The target is nicotinate-nucleotide adenylyltransferase from Acholeplasmataceae bacterium.

Target sequence: MIVVFGGTFNPPTKAHKEIAEKIKSLFKPTKIIVLPTGDSYTWKKDFVDFSLRQEMLKLVFKEKIYQVSSLENKENYEGTYQSLLQIKELYQEDVYFLLGADNLLYINKWVDYEKIIKEFKLIVVKRDNILIEKYINNNFPSQKDNFTIVNCNLPLSSSHFRSNPKTEADLLDKKVYEYILKHNLYGVNNDV

Starting binder sequence: SLSPDDPRSPELPREDYERLFELAERARETGSEEDIEELSDYMDEVKARNPRGLERFPRSFFSL

Structure prediction before any mutation:
Amino acid sequence: MIVVFGGTFNPPTKAHKEIAEKIKSLFKPTKIIVLPTGDSYTWKKDFVDFSLRQEMLKLVFKEKIYQVSSLENKENYEGTYQSLLQIKELYQEDVYFLLGADNLLYINKWVDYEKIIKEFKLIVVKRDNILIEKYINNNFPSQKDNFTIVNCNLPLSSSHFRSNPKTEADLLDKKVYEYILKHNLYGVNNDV
Amino acid sequence: SLSPDDPRSPELPREDYERLFELAERARETGSEEDIEELSDYMDEVKARNPRGLERFPRSFFSL
């Protein structure tokens, strides 16, 4: 089976890799597709362009089981369901979608969310004390067997790094931090 | 591409993205029903103004 690891990865952090390695160990997938969101220019105050995020992801996810995909970097992005459907058709394998528990609380706002829940298996990463099992049973009783909950209590890393890029280097793989310095990303080289 | 203010646009105005990020960060930090509901209500407002605008909203930025 294939796991799709969706995220912004702005930047990719040690926590992202730790989650992916835990999923690799627990589910033993044939492939983990790392699926960064495309560019969104209207809110990019601290957002790095897709090509730079893709290069950083390739520095972190080097093993053959990982594939960094550009599927969602396109003008007419059609939402997560279409991305998952295209991946399923391309590889002809079962597709599991990896998401955070907090995303699941708002999944009913996503385009085609009913199709996602009905047609795909979901791996829900529980980072906090959110009672996600109760939420699933109350809101998706007919599809509850499509959900698998994984406990992974890791702190948020990307936003902490972006807020303090000079002092939070330990949140990142060394090669990612060196890339950030080289390209002067996130204001890391600024005097303030 | 279409202006973020066009209801056919898959993008949101910058103010909406900034507010969504702010509300999402708060809801994640507190875990309170009030903060979860406030974000949910704001997403409904955004969806009503820009039906396609949430299509590009990062699905994992809350936790990953």

Every structure here is computed, and every verdict on binding comes from a prediction about the interface, not a measurement.

The first mutant changes F to Y at position 62, in the binder's third helix, and is expected to be a weaker binder than the starting design. Neither can be placed on the target with confidence, so no contacts explain the effect of the added hydroxyl. The starting design remains the incumbent, the best so far.

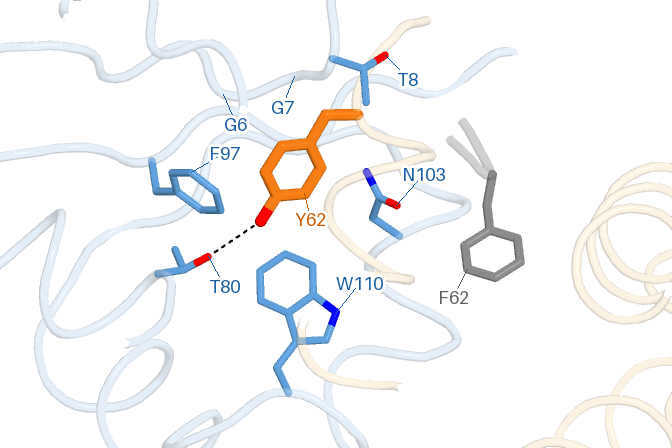
F to Y at position 62, with the old binder overlaid on the new pose, the old side chain gray, the new one orange, and target residues including T8, N103 and W110 blue. These views use one predicted model apiece and draw its polar contacts as dashes; the description keeps to bonds found in a majority of the models.

Changing E to Y at position 55, in the same helix, is also expected to give a weaker binder. An acid becomes an aromatic ring, but the binding position is still too uncertain to say why that hurts.

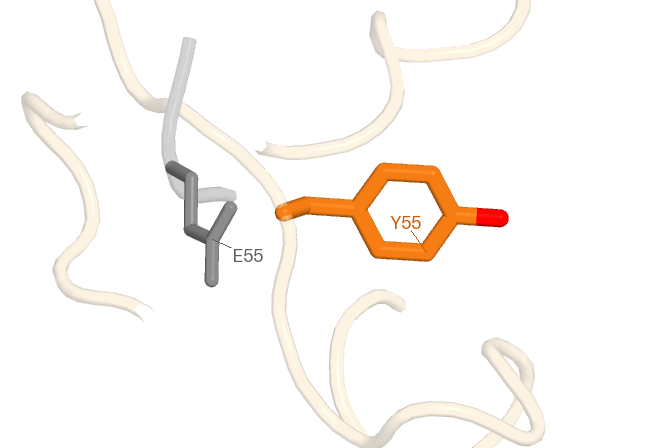
E to Y at position 55, with the old binder overlaid on the new pose and no target residue near enough to draw.

The next mutant combines R to Y at position 52 with F to Y at position 62, both in the third helix. It is expected to be a far stronger binder. A defined pose emerges: binder Y52 rests against target Y77, E78 and V111, while binder Y62 lies against target D102, N103 and Y106. Tyrosine's ring and hydroxyl plausibly suit these partly polar patches. Since Y62 alone lost ground, Y52 appears to matter, though it may need its partner. Both changes carry forward.

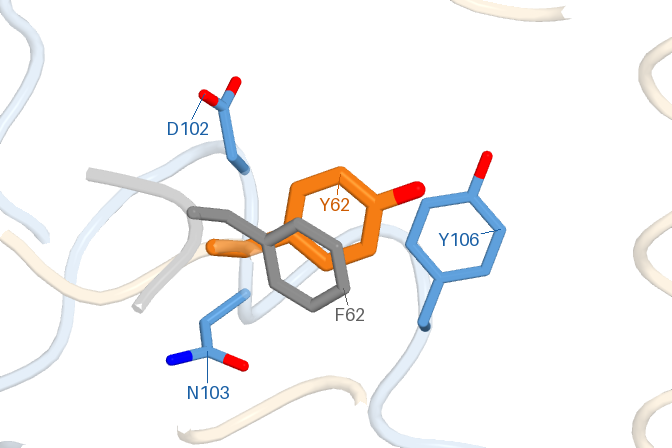
F to Y at position 62, beside target D102, N103 and Y106.

With R to N at position 14, in the first helix, the design is expected to be a much weaker binder than the new incumbent. The arginine lies against target W43, whereas the mutant has no reliable placement. Asparagine may lack the reach or positive charge that suits a tryptophan ring.

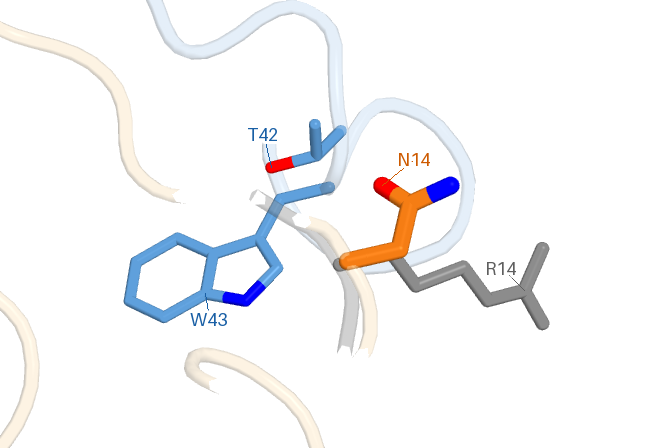
R to N at position 14, near target T42 and W43.

Pairing L to V at position 39, in the second helix, with R to S at position 56, in the third, is expected to make a weaker binder. Valine keeps leucine's contact with target Y106. Binder R56 touches target T37, G38 and Y77 and hydrogen-bonds to target S40 and the E72 backbone, while serine only grazes target Y41 and Y77. Binder I36 gains target Y106, but contacts with target K44 and K109 disappear elsewhere. Losing the arginine's network is a plausible cause, although the two changes cannot be separated.

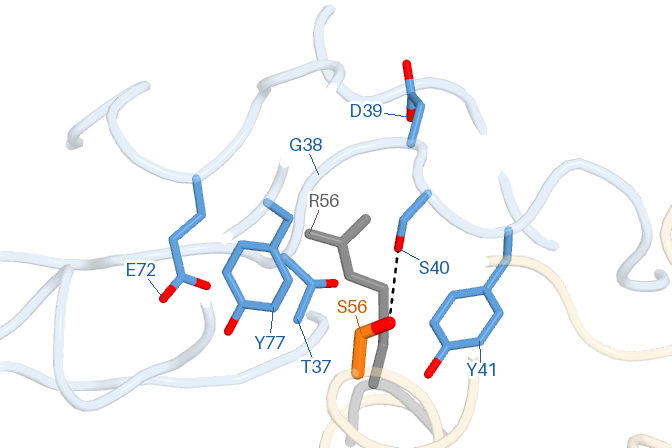
R to S at position 56, among target residues including T37, S40, E72 and Y77.

A weaker binder is expected from R to K at position 59, in the third helix. The arginine forms a salt bridge with target E72, hydrogen-bonds to target Y77 and T80, and leans on target W110. Lysine keeps the salt bridge and touches target T37, but gives up the other three partners. New contacts with target T42 and W43 elsewhere do not compensate, suggesting that arginine's flat, branched tip offers more than charge.

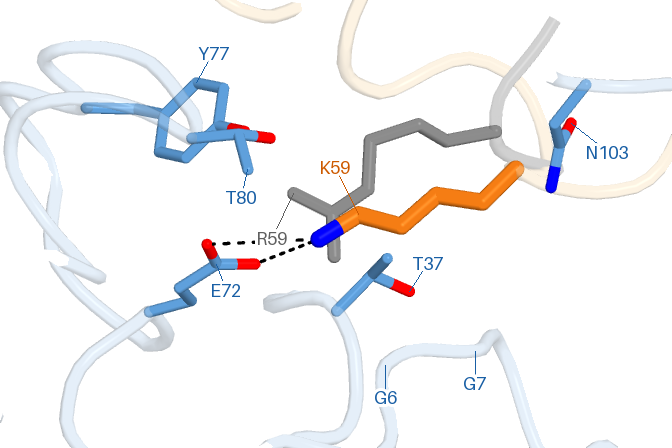
R to K at position 59, with target residues including T37, E72, Y77 and T80.

R to S at position 59 is expected to produce a far weaker binder, and the pose becomes uncertain. Serine is short and neutral, so it presumably cannot supply even the salt bridge to target E72 that lysine preserves. The incumbent keeps its arginine.

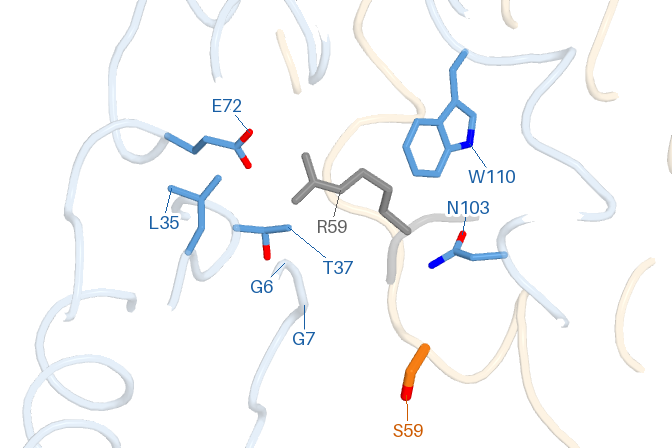
R to S at position 59, overlaid on the incumbent's pose near target T37, E72 and W110.

The mutant with L to P at position 12, in the loop before the first helix, is expected to be a much weaker binder. Leucine sits against target Y41, and with proline the binder has no dependable pose. Proline restricts the backbone and removes its amide hydrogen, so the loop may no longer fit this surface.

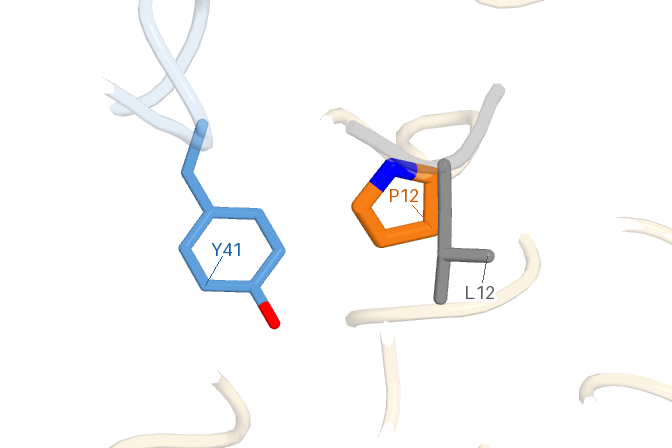
L to P at position 12, next to target Y41.

In the second helix, K to F at position 47 is expected to leave a far weaker binder. The original lysine lies alongside target K109, while the mutant cannot be confidently placed. A rigid hydrophobic ring may be a poor substitute for a flexible, charged chain, but that contact alone hardly explains so large a loss.

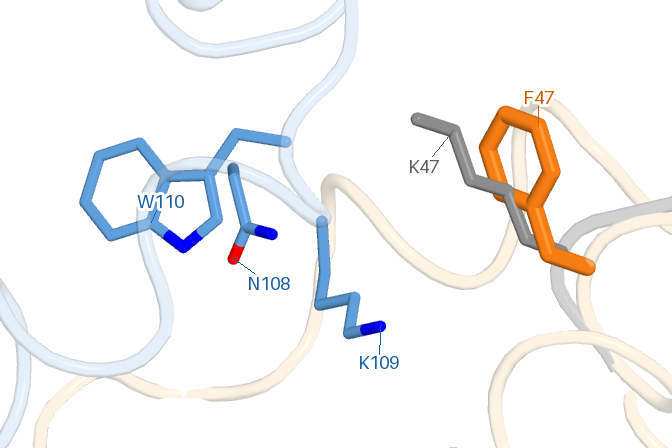
K to F at position 47, overlaid on the incumbent's pose beside target N108, K109 and W110.

F to W at position 57, in the third helix, is likewise expected to yield a much weaker binder. Phenylalanine only brushes target Y41, yet replacing it leaves the pose unresolved. The larger ring might disturb the binder's own packing; the interface contacts offer little explanation.

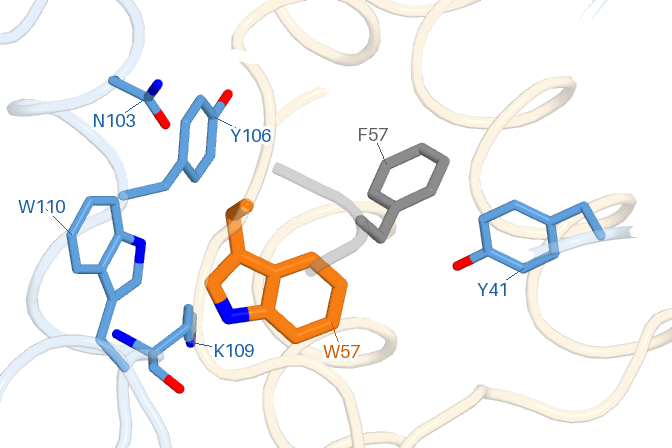
F to W at position 57, overlaid on the incumbent's pose with target residues including Y41, Y106 and W110.

Changing S to D at position 60, in the third helix, is expected to give a far stronger binder. Serine scarcely reaches target T8 and F47. Aspartate fits against both, as well as target Y41, and hydrogen-bonds to target T37 and Y41. Its carboxylate probably suits this hydroxyl-rich spot by reaching farther and accepting hydrogen bonds. Meanwhile, binder L2 meets target E75 and N76, and binder R56 trades its hydrogen bond to target S40 for one to the target's G38 backbone. This mutant becomes the incumbent.

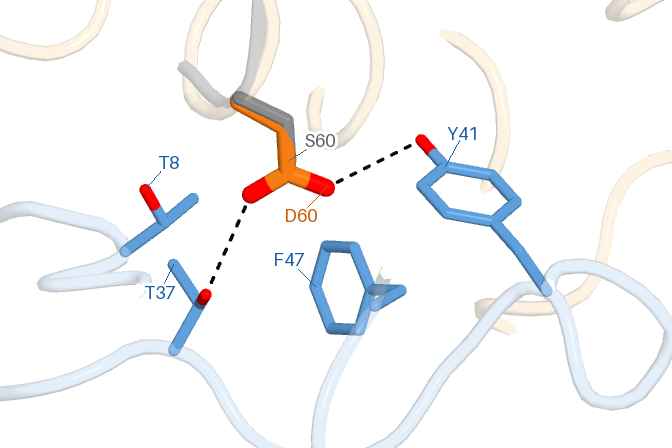
S to D at position 60, among target T8, T37, Y41 and F47.

On that background, R to M at position 59 is expected to make a much weaker binder. The pose shifts, and methionine lies against target G6 and G7, with a backbone hydrogen bond to target N103, in place of arginine's contacts with target E72, Y77, T80 and W110. Binder R56 takes over the salt bridge, but hydrogen bonds elsewhere are lost. Length without a charged, hydrogen-bonding tip seems insufficient.

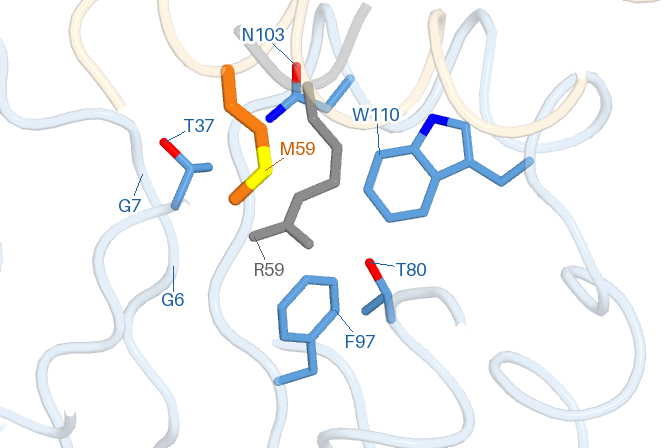
R to M at position 59, with target residues including G6, G7, N103 and W110.

A stronger binder is expected from P to L at position 58, in the third helix. Proline skims target N103, Y106 and W110, whereas leucine settles against target K109. Hydrogen bonds form from binder L12, R56 and D60 to target W43, S40 and T8, respectively, though some other contacts drop away. Leucine may help by covering the lysine's hydrocarbon stem, by favoring the helix, or both. The change is kept.

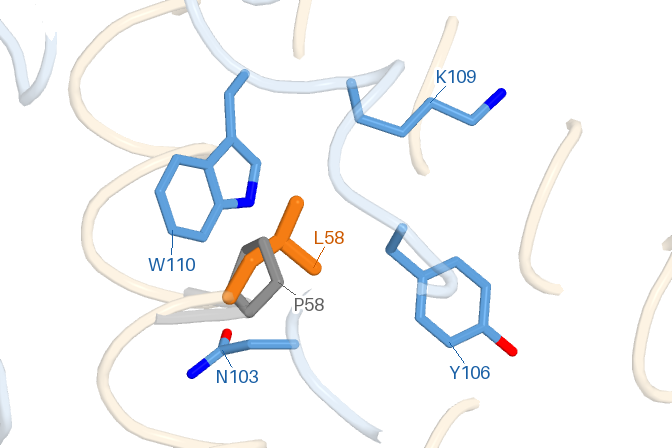
P to L at position 58, near target N103, Y106, K109 and W110.

Together, S to N at position 1, at the binder's N terminus, and D to Y at position 44, in the second helix, are expected to produce a far weaker binder. In the incumbent, S1 touches target E75 and makes a backbone hydrogen bond to it, and D44 forms a salt bridge with target K109. The mutant has no trustworthy pose. Removing that charge pair could be costly, but neither change is tested alone.

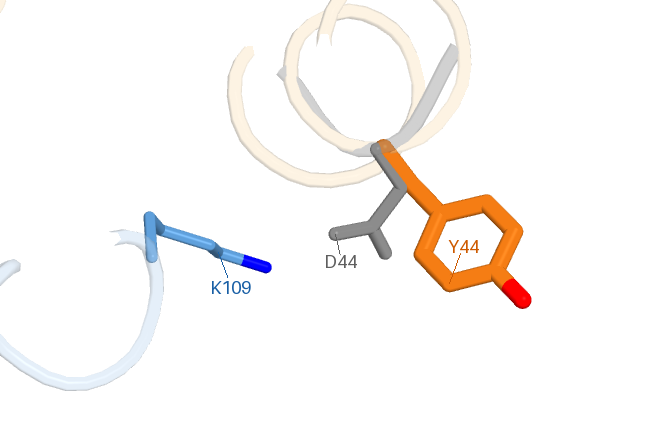
D to Y at position 44, overlaid on the incumbent's pose beside target K109.

With E to S at position 11, in the opening loop, the mutant is expected to bind about as well as the incumbent. Glutamate contacts target Y41 and T42 and hydrogen-bonds to the latter, while serine bonds to the backbone of target S40. One polar attachment may stand in for another. The incumbent stays.

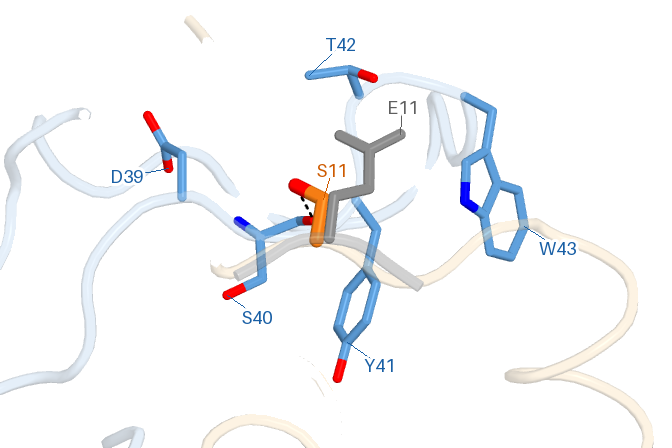
E to S at position 11, along the target loop from D39 to W43.

Combining S to P at position 3, in the opening loop, with Y to E at position 17, in the first helix, leaves expected binding about the same. Position 3 has no lasting target contact in either form. Binder Y17 rests on target Y41, W43 and K44; glutamate keeps the aromatic neighbors and forms a salt bridge with that lysine. This may offset contacts lost elsewhere with target H16, E75 and Y77. Neither change is adopted.

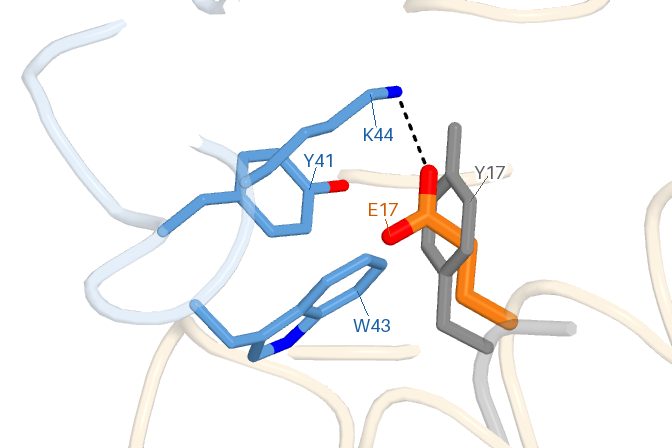
Y to E at position 17, beside target Y41, W43 and K44.

The best design overall carries R to Y at position 52, P to L at position 58, S to D at position 60 and F to Y at position 62. It has a confidently predicted interface and is expected to be a far stronger binder than the start.

Final binder sequence: SLSPDDPRSPELPREDYERLFELAERARETGSEEDIEELSDYMDEVKARNPYGLERFLRDFYSL

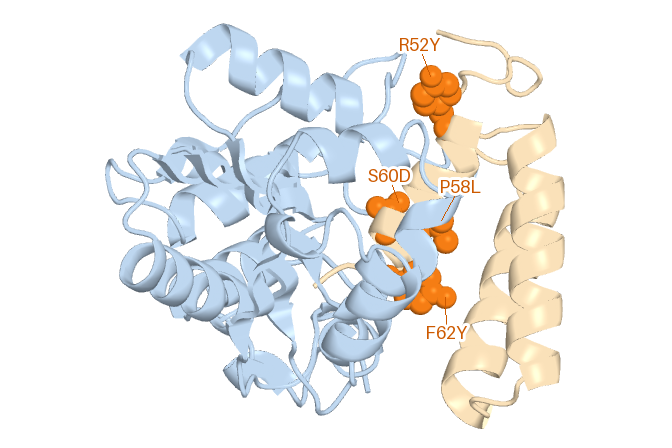
The whole final complex, with the target pale blue, the binder pale orange and the side chains that differ from the start as orange spheres.

For this target, the predictions favor a binder whose third helix combines aromatic packing with well-placed polar groups. They prefer arginine at position 59, reaching target E72, Y77, T80 and W110, and aspartate at 60, accepting hydrogen bonds from target T8 and T37. Leucine at 58 suits target K109. Tyrosines at 52 and 62, supported as a pair, cover the patches around target Y77 and Y106.

Outside that helix, the predictions favor keeping binder L12 and R14 by the target loop bearing Y41 and W43, and binder K47 by target K109. Binder D44 and R56 also look worth keeping, though that evidence comes from paired changes. Positions 3, 11 and 17 appear more tolerant. The changes to avoid, by these predictions, are lysine, serine or methionine at 59, proline at 12, asparagine at 14, phenylalanine at 47 and tryptophan at 57.